The target is a bacterial Amphi-Trp domain-containing protein.

Target sequence: MASGHEFEFEGAATPAEAADALTRIADGIRARSLSLSMGDEEITVFPDNDLSLEIEASEKKGKAKIEIAIAWKHGGRDAEDDE

Starting minibinder: GSFLLAKAEQVVDGYKVTVLYATLDDKGKLTATLEAKNLKTKVKSTADVDGTVLEVTPKYVKATATAEFKDKSTGKTVKHTITSKLYPLYINAN

Predicted structure:
Amino acid sequence: MASGHEFEFEGAATPAEAADALTRIADGIRARSLSLSMGDEEITVFPDNDLSLEIEASEKKGKAKIEIAIAWKHGGRDAEDDE
Amino acid sequence: GSFLLAKAEQVVDGYKVTVLYATLDDKGKLTATLEAKNLKTKVKSTADVDGTVLEVTPKYVKATATAEFKDKSTGKTVKHTITSKLYPLYINAN
């Protein structure tokens, strides 16, 4: 059984609430330390110096969205050096 | 301050009732936007309501709300109550 830690959130937001959440995520990326918690679920991640950033926007009949994905490698060569 | 609350839903009497949006202000007042989807016709209706807070803990707010929905697919108004734990999202830079 593969191990992993997943955290998911889905909810409605006003524009101000969505912008505030994105701002807090951005602060965590800059600090390279970001914690998310909801109920008993929690994750802390440490964004690497090298990030993959994908931004997609679409507009269809009655629906529009922006998707943002930020990813990095963890546990690679730098993790071995930190032992 | 306001909190992002996780989406909550339940199925009652042929409808899927969803909390689309909820806020809890600093005076303890909860307001919510609810959606009722008729599961046979797939038609959605919304209502804005005041909710009743049942329990507040650091990890969730438990609340109940009752709304009337005008279901255009049947031409009738239906009344639904949803009771759910609403989970705030906390985001911190460490």

All structures and binding effects described here come from computation, with nothing measured in the lab.

What happens when the binder takes L4G and A93R together?

Result: Predicted affinity is far lower, so the starting design remains the current lead. The binder's loop residue L4 rests against target F9 and A13, while A93, in its last strand, meets target D27. The variant cannot be placed reliably on the target. Glycine removes a nonpolar side chain and arginine adds bulk, so either could be responsible.

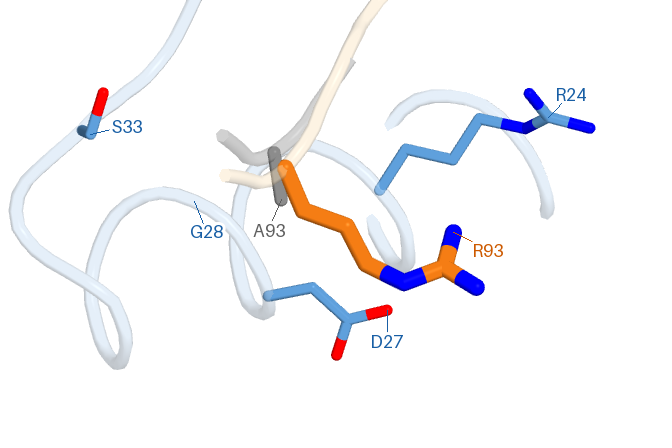
A93R beside target R24, D27, G28 and S33, with the old side chain in gray, the new one in orange and target residues in blue. Throughout, dashed lines are the polar contacts of just the one model drawn; the discussion ignores those that don't recur across predictions.

How does the binder fare with A6W and I91M?

Result: The pair is expected to hurt and is dropped. Binder A6, in a loop, touches target F9, and strand residue I91 nestles among target A21, R24, I25 and L36. No dependable binding arrangement emerges. Tryptophan may be too large, or flexible methionine may fit less snugly than branched isoleucine.

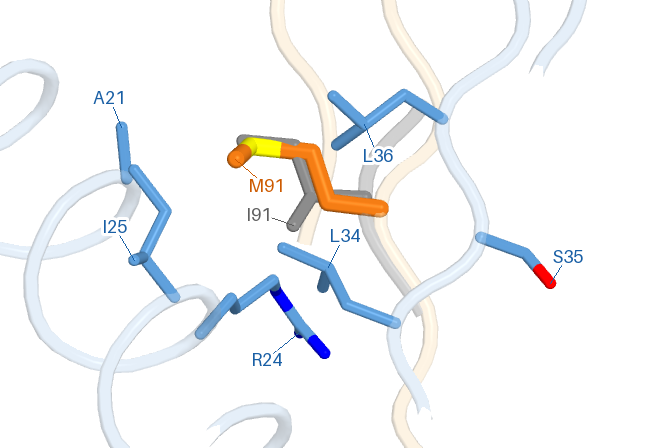
I91M among target A21, R24, I25 and L36.

What about L5I with L89Q, both in binder loops?

Result: Predicted affinity falls sharply. Binder L5 only grazes the target from F9 to A12, whereas L89 lies against the rings of target F7 and F9. The new contacts are uncertain, but a polar amide at that aromatic patch seems a likelier cause than the mild swap at position 5.

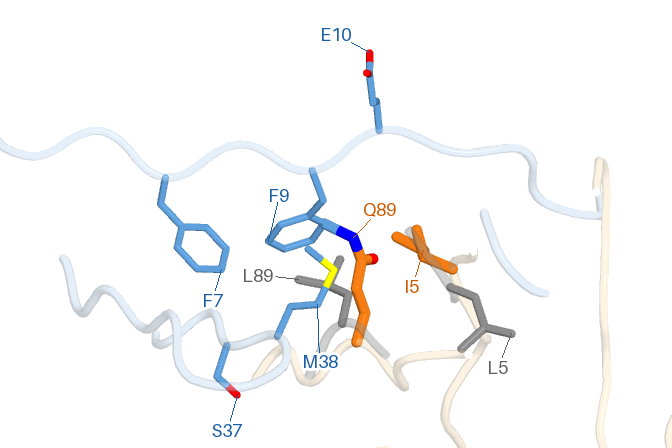
L5I and L89Q with target F7, F9, E10, S37 and M38.

What comes of replacing two binder loop tyrosines, with Y21R and Y87V?

Result: Predicted affinity is about the same, and the current lead stays. Binder Y21 lies along target A12, A13 and T14 and hydrogen-bonds to E17, while R21 finds no lasting partner. V87 keeps the contact with target M38 but loses G39. Binder S2 and A6 also let go of target E17 and F9, respectively. The contacts do not explain why these losses cost so little.

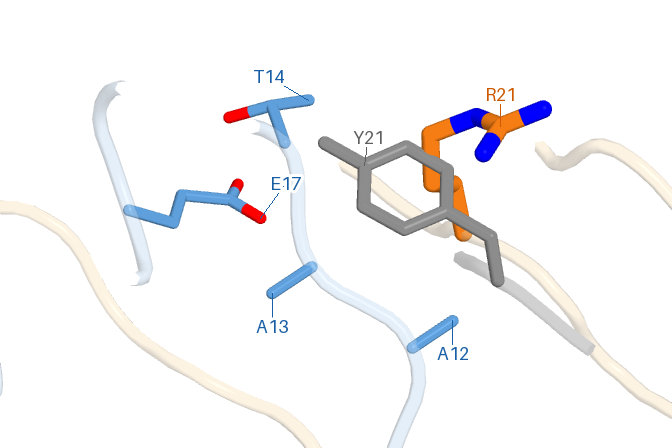
Y21R near target A12, A13, T14 and E17.

Where do K59R and L89H take the binder?

Result: They are expected to hurt badly. Binder K59, in a loop, touches target G39 and forms a salt bridge with D40. Arginine keeps that positive charge, whereas histidine at 89 brings a polar ring to target F7 and F9. This suggests position 89 again, though the changes are not separated and the variant's placement is unreliable.

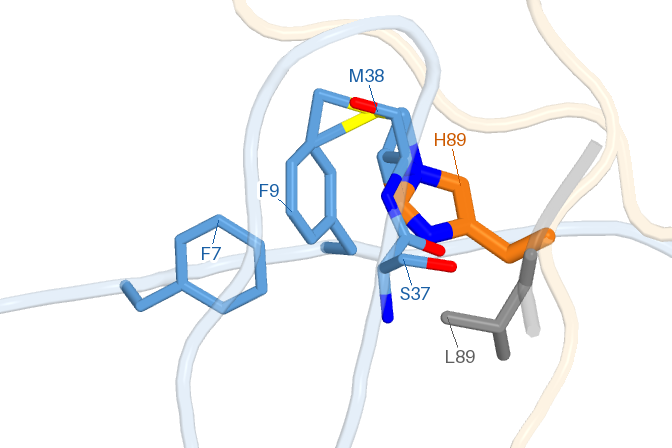
L89H beside target F7, F9, S37 and M38.

What if the binder gains two acidic side chains, through L5D and Y90E?

Result: Predicted affinity is lower. Binder L5 sits lightly by target E10, and Y90 forms a backbone hydrogen bond with target S37. With no trustworthy complex to inspect, two possibilities are that aspartate repels E10 or that glutamate supports the binder's strand less well than tyrosine.

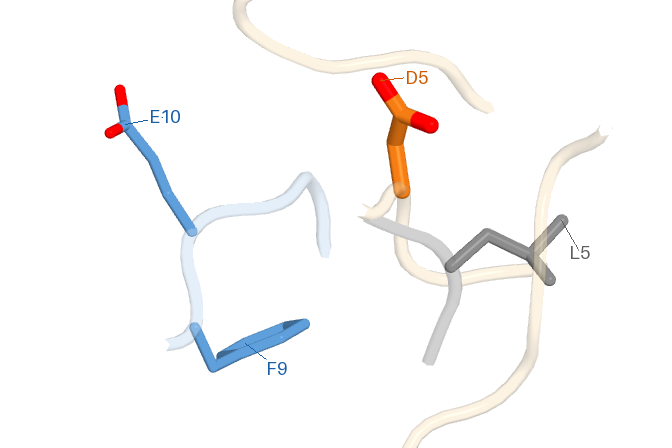
L5D next to target F9 and E10.

How do two phenylalanines, Y87F and L89F, suit the binder?

Result: This step is expected to hurt. Binder Y87 leans on target M38 and G39, and L89 on F7 and F9, but where their replacements sit is unclear. One change removes a hydroxyl and the other adds a rigid ring, so being nonpolar may not be enough in this loop.

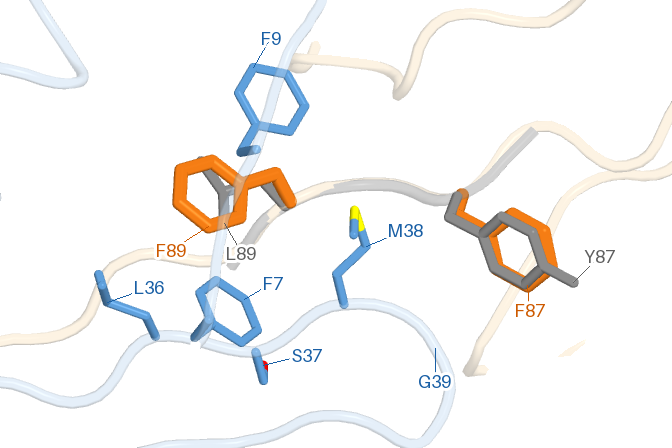
L89F and Y87F with target F7, F9, M38 and G39.

What is the effect of L4K with Y87M?

Result: Predicted affinity drops, and the binder has no well-defined position. Lysine puts a charge where binder L4 meets nonpolar target F9 and A13, while methionine removes the ring lying on target M38 and G39. Either could weaken the packing.

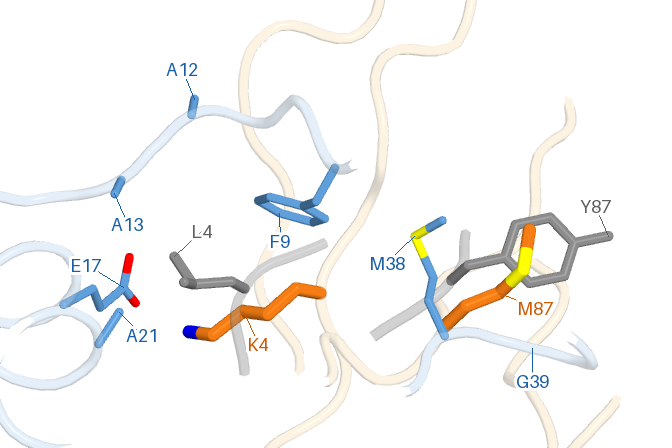
L4K and Y87M, overlaid on the earlier design's pose, near target F9, A13, M38 and G39.

Does pairing A6I with Y21M make a difference?

Result: The pair is expected to hurt. Isoleucine enlarges the binder side chain facing target F9, and methionine cannot reproduce tyrosine's hydrogen bond to target E17. The new contacts are unresolved. Since Y21 is replaced at little cost in an earlier step, crowding at position 6 is a reasonable guess.

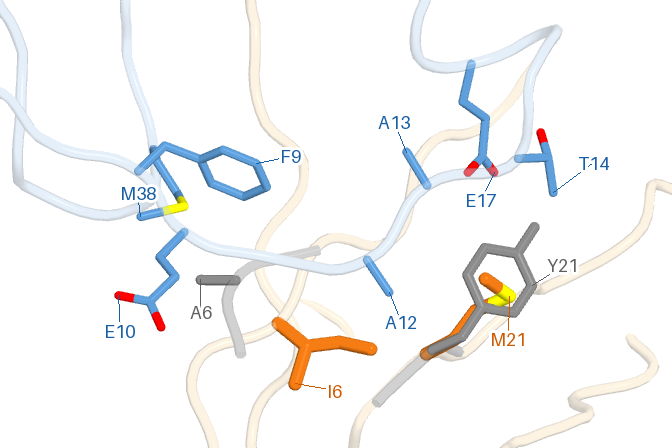
Y21M and A6I with target F9, A12, A13, T14 and E17.

What do the binder strand changes L20V and I91Y bring?

Result: Predicted affinity is much lower. Binder L20 only brushes target A12, but I91 sits between the target's helix and its strand residue L36. A large ring with a polar tip may not fit there, although no reliable structure confirms it and L20V could contribute.

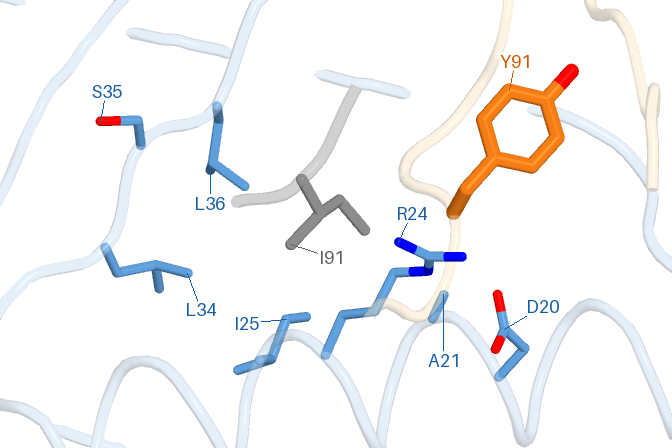
I91Y, superimposed on the earlier design's pose, among target A21, R24, I25 and L36.

How does the binder respond to Y21A and Y90H?

Result: Predicted affinity is essentially unchanged, and neither change is kept. Binder A21 gives up tyrosine's contacts, again suggesting that they are dispensable in this design. H90 preserves the hydrogen bond to target S37, which runs between backbones and does not directly involve the side chain.

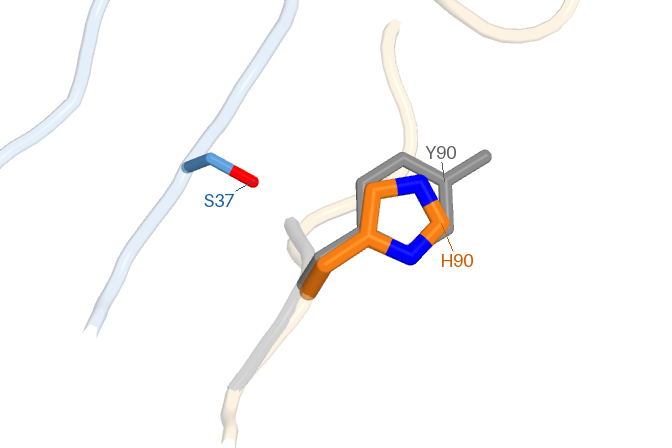
Y90H beside target S37.

What follows from S2D and P88T, both in binder loops?

Result: They are expected to hurt. Binder S2 hydrogen-bonds to target E17, and P88 skims target S37 and M38. The variant's docking is uncertain, but aspartate could repel E17, and losing proline could loosen the loop leading into the last strand.

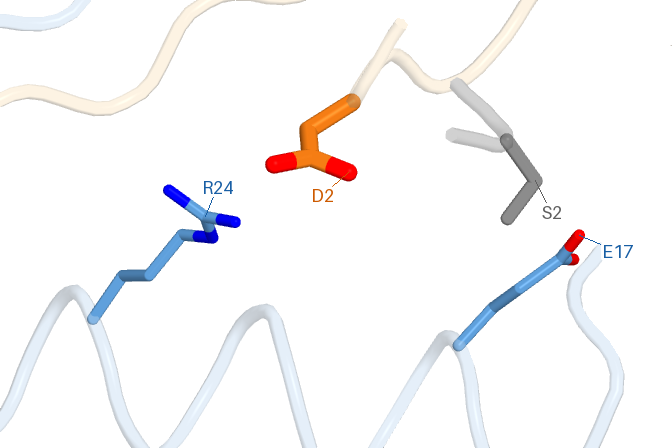
S2D, laid onto the earlier design's pose, near target E17 and R24.

How do the binder loop changes L4V and K59H play out?

Result: Predicted affinity goes down, leaving the starting design as the current lead. Valine is shorter than binder L4 and may not reach target F9 and A13 as well. Histidine, mostly uncharged at neutral pH, is unlikely to match the salt bridge from binder K59 to target D40. Both ideas are tentative, as the variant settles into no clear position.

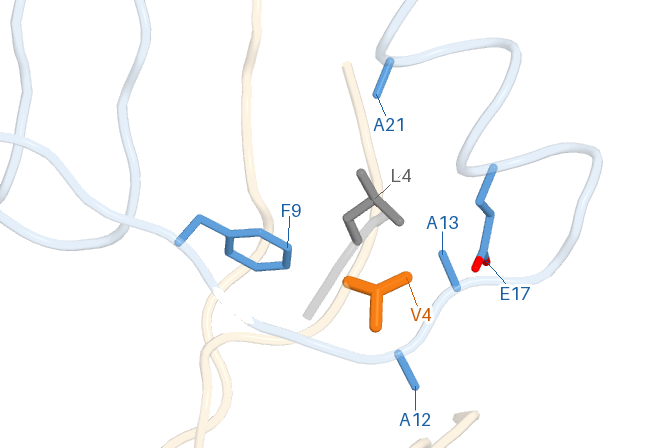
L4V near target F9, A12, A13, E17 and A21.

What about F3L with P58D, also in binder loops?

Result: Predicted affinity is higher, and this variant becomes the current lead. Neither original residue touches the target consistently. L3 now grazes target E17, while D58 still has no steady partner. Elsewhere, binder S2 gains packing against target E17, and binder L20 against target A12. The loops may settle differently, but neither change can be credited alone.

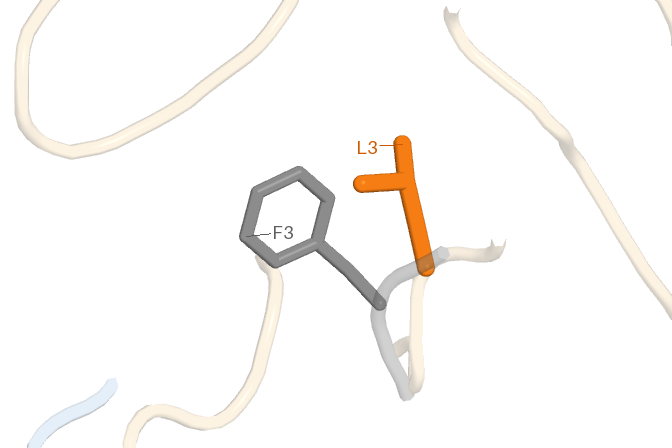
F3L, with no target residue near enough to be drawn.

What happens when the binder's first loop takes L5F and K7R?

Result: The pair is expected to help, and both changes join the current lead. Like the leucine before it, binder F5 brushes target F9, E10 and G11, though it no longer reaches A12. R7 keeps lysine's backbone hydrogen bond, packing and salt bridge with target E10. Binder Y21 gains packing and a hydrogen bond with target E17 but leaves A13, while binder A6 and L20 lose their packing against target M38 and A12, respectively. This mixed exchange offers no clear reason for the gain.

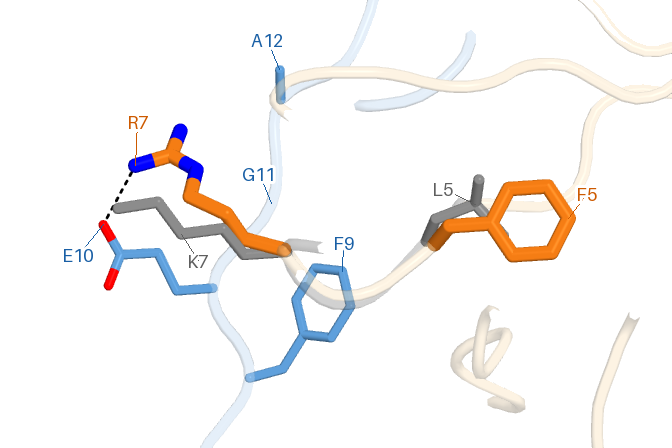
K7R and L5F beside target F9, E10, G11 and A12.

Where do Y21S and K62P leave the binder?

Result: Predicted affinity is far lower, so both are dropped. Binder S21 loses tyrosine's contacts with target A12 and E17, and position 62, in a binder strand, has no lasting target partner before or after. Proline lacks the backbone NH that strands use to pair, so it may disturb the fold. That would fit the earlier tolerance of arginine and alanine at 21, although Y21 could matter more in the current lead.

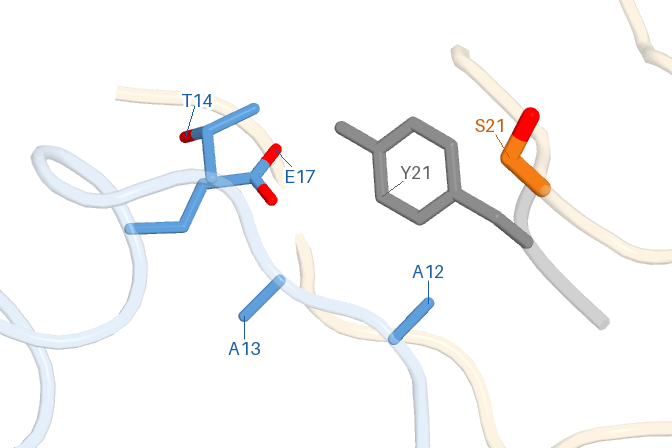
Y21S near target A12, A13, T14 and E17.

What do Y90I and N94Q do at the end of the binder chain?

Result: They are expected to hurt a great deal, and the current lead stays. Binder Y90 and N94 form backbone hydrogen bonds with target S37 and S33, respectively, and N94 also hydrogen-bonds to target S35. The longer glutamine might misplace that last bond, or position 90 might prefer a ring, but the variant's structure is too uncertain to tell.

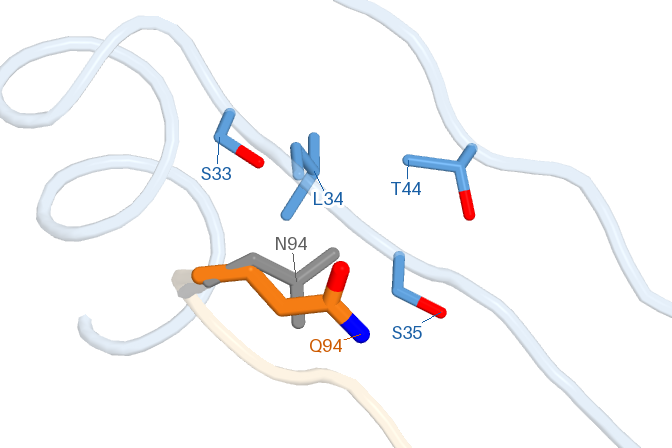
N94Q with target S33, L34, S35 and T44.

How does the binder fare with R7K and A65F?

Result: Predicted affinity rises, and both changes are kept. Back at binder position 7, lysine makes the same backbone hydrogen bond, packing and salt bridge with target E10 as arginine. Position 65, in a binder strand, has no consistent target contact as either residue. Binder Y21 regains target A13 and lets go of E17. The contacts do not explain the gain. Phenylalanine might firm up the binder's own fold, but it is never tested alone.

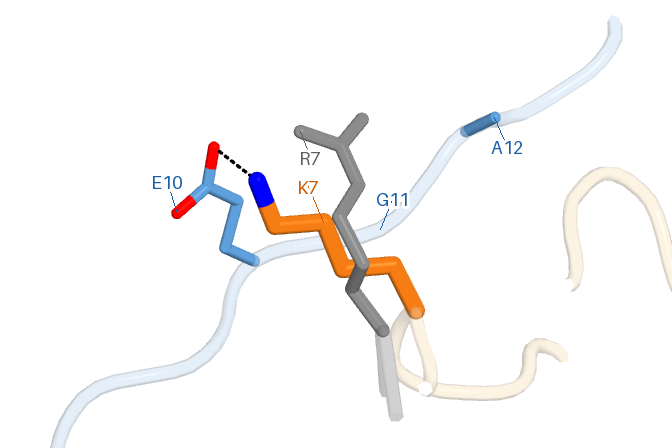
R7K beside target E10, G11 and A12.

This last variant is the best design overall. It carries F3L, L5F, P58D and A65F, with position 7 back at its original lysine. Its predicted affinity is far higher than the starting design's, and its interface is modelled with moderate confidence.

Final minibinder: GSLLFAKAEQVVDGYKVTVLYATLDDKGKLTATLEAKNLKTKVKSTADVDGTVLEVTDKYVKATFTAEFKDKSTGKTVKHTITSKLYPLYINAN

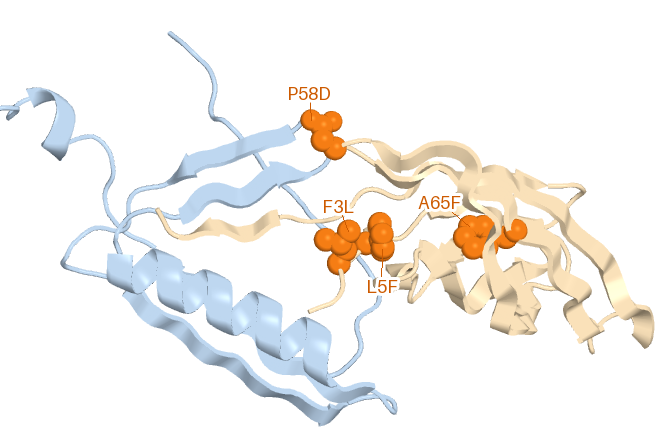
The final complex, with the target in pale blue, the binder in pale orange and the side chains that differ from the start as orange spheres.

So what does this target want from a binder? The predictions favor a strand laid alongside the target's own, with the backbones of binder Y90, N92 and N94 hydrogen-bonded to target S37, S35 and S33. They also favor medium-sized aliphatic side chains at three spots: binder I91 between the target's helix and L36, L89 on target F7 and F9, and L4 on target F9 and A13. Around these, the best design keeps a small A6 by target F9, Y87 on target M38 and G39, and S2 hydrogen-bonded to target E17. Positive charges at binder positions 7 and 59 pair with target E10 and D40.

Because every step pairs two changes, what to avoid is an inference. The predictions disfavor polar or aromatic replacements at binder position 89, methionine or tyrosine at 91, a smaller or charged residue at 4, and bulk at 6. Acids facing target E10 or E17, and proline within a strand, also look risky. All four retained changes lie at positions with little or no target contact, so the predictions favor preserving the central contacts and exploring the positions around them.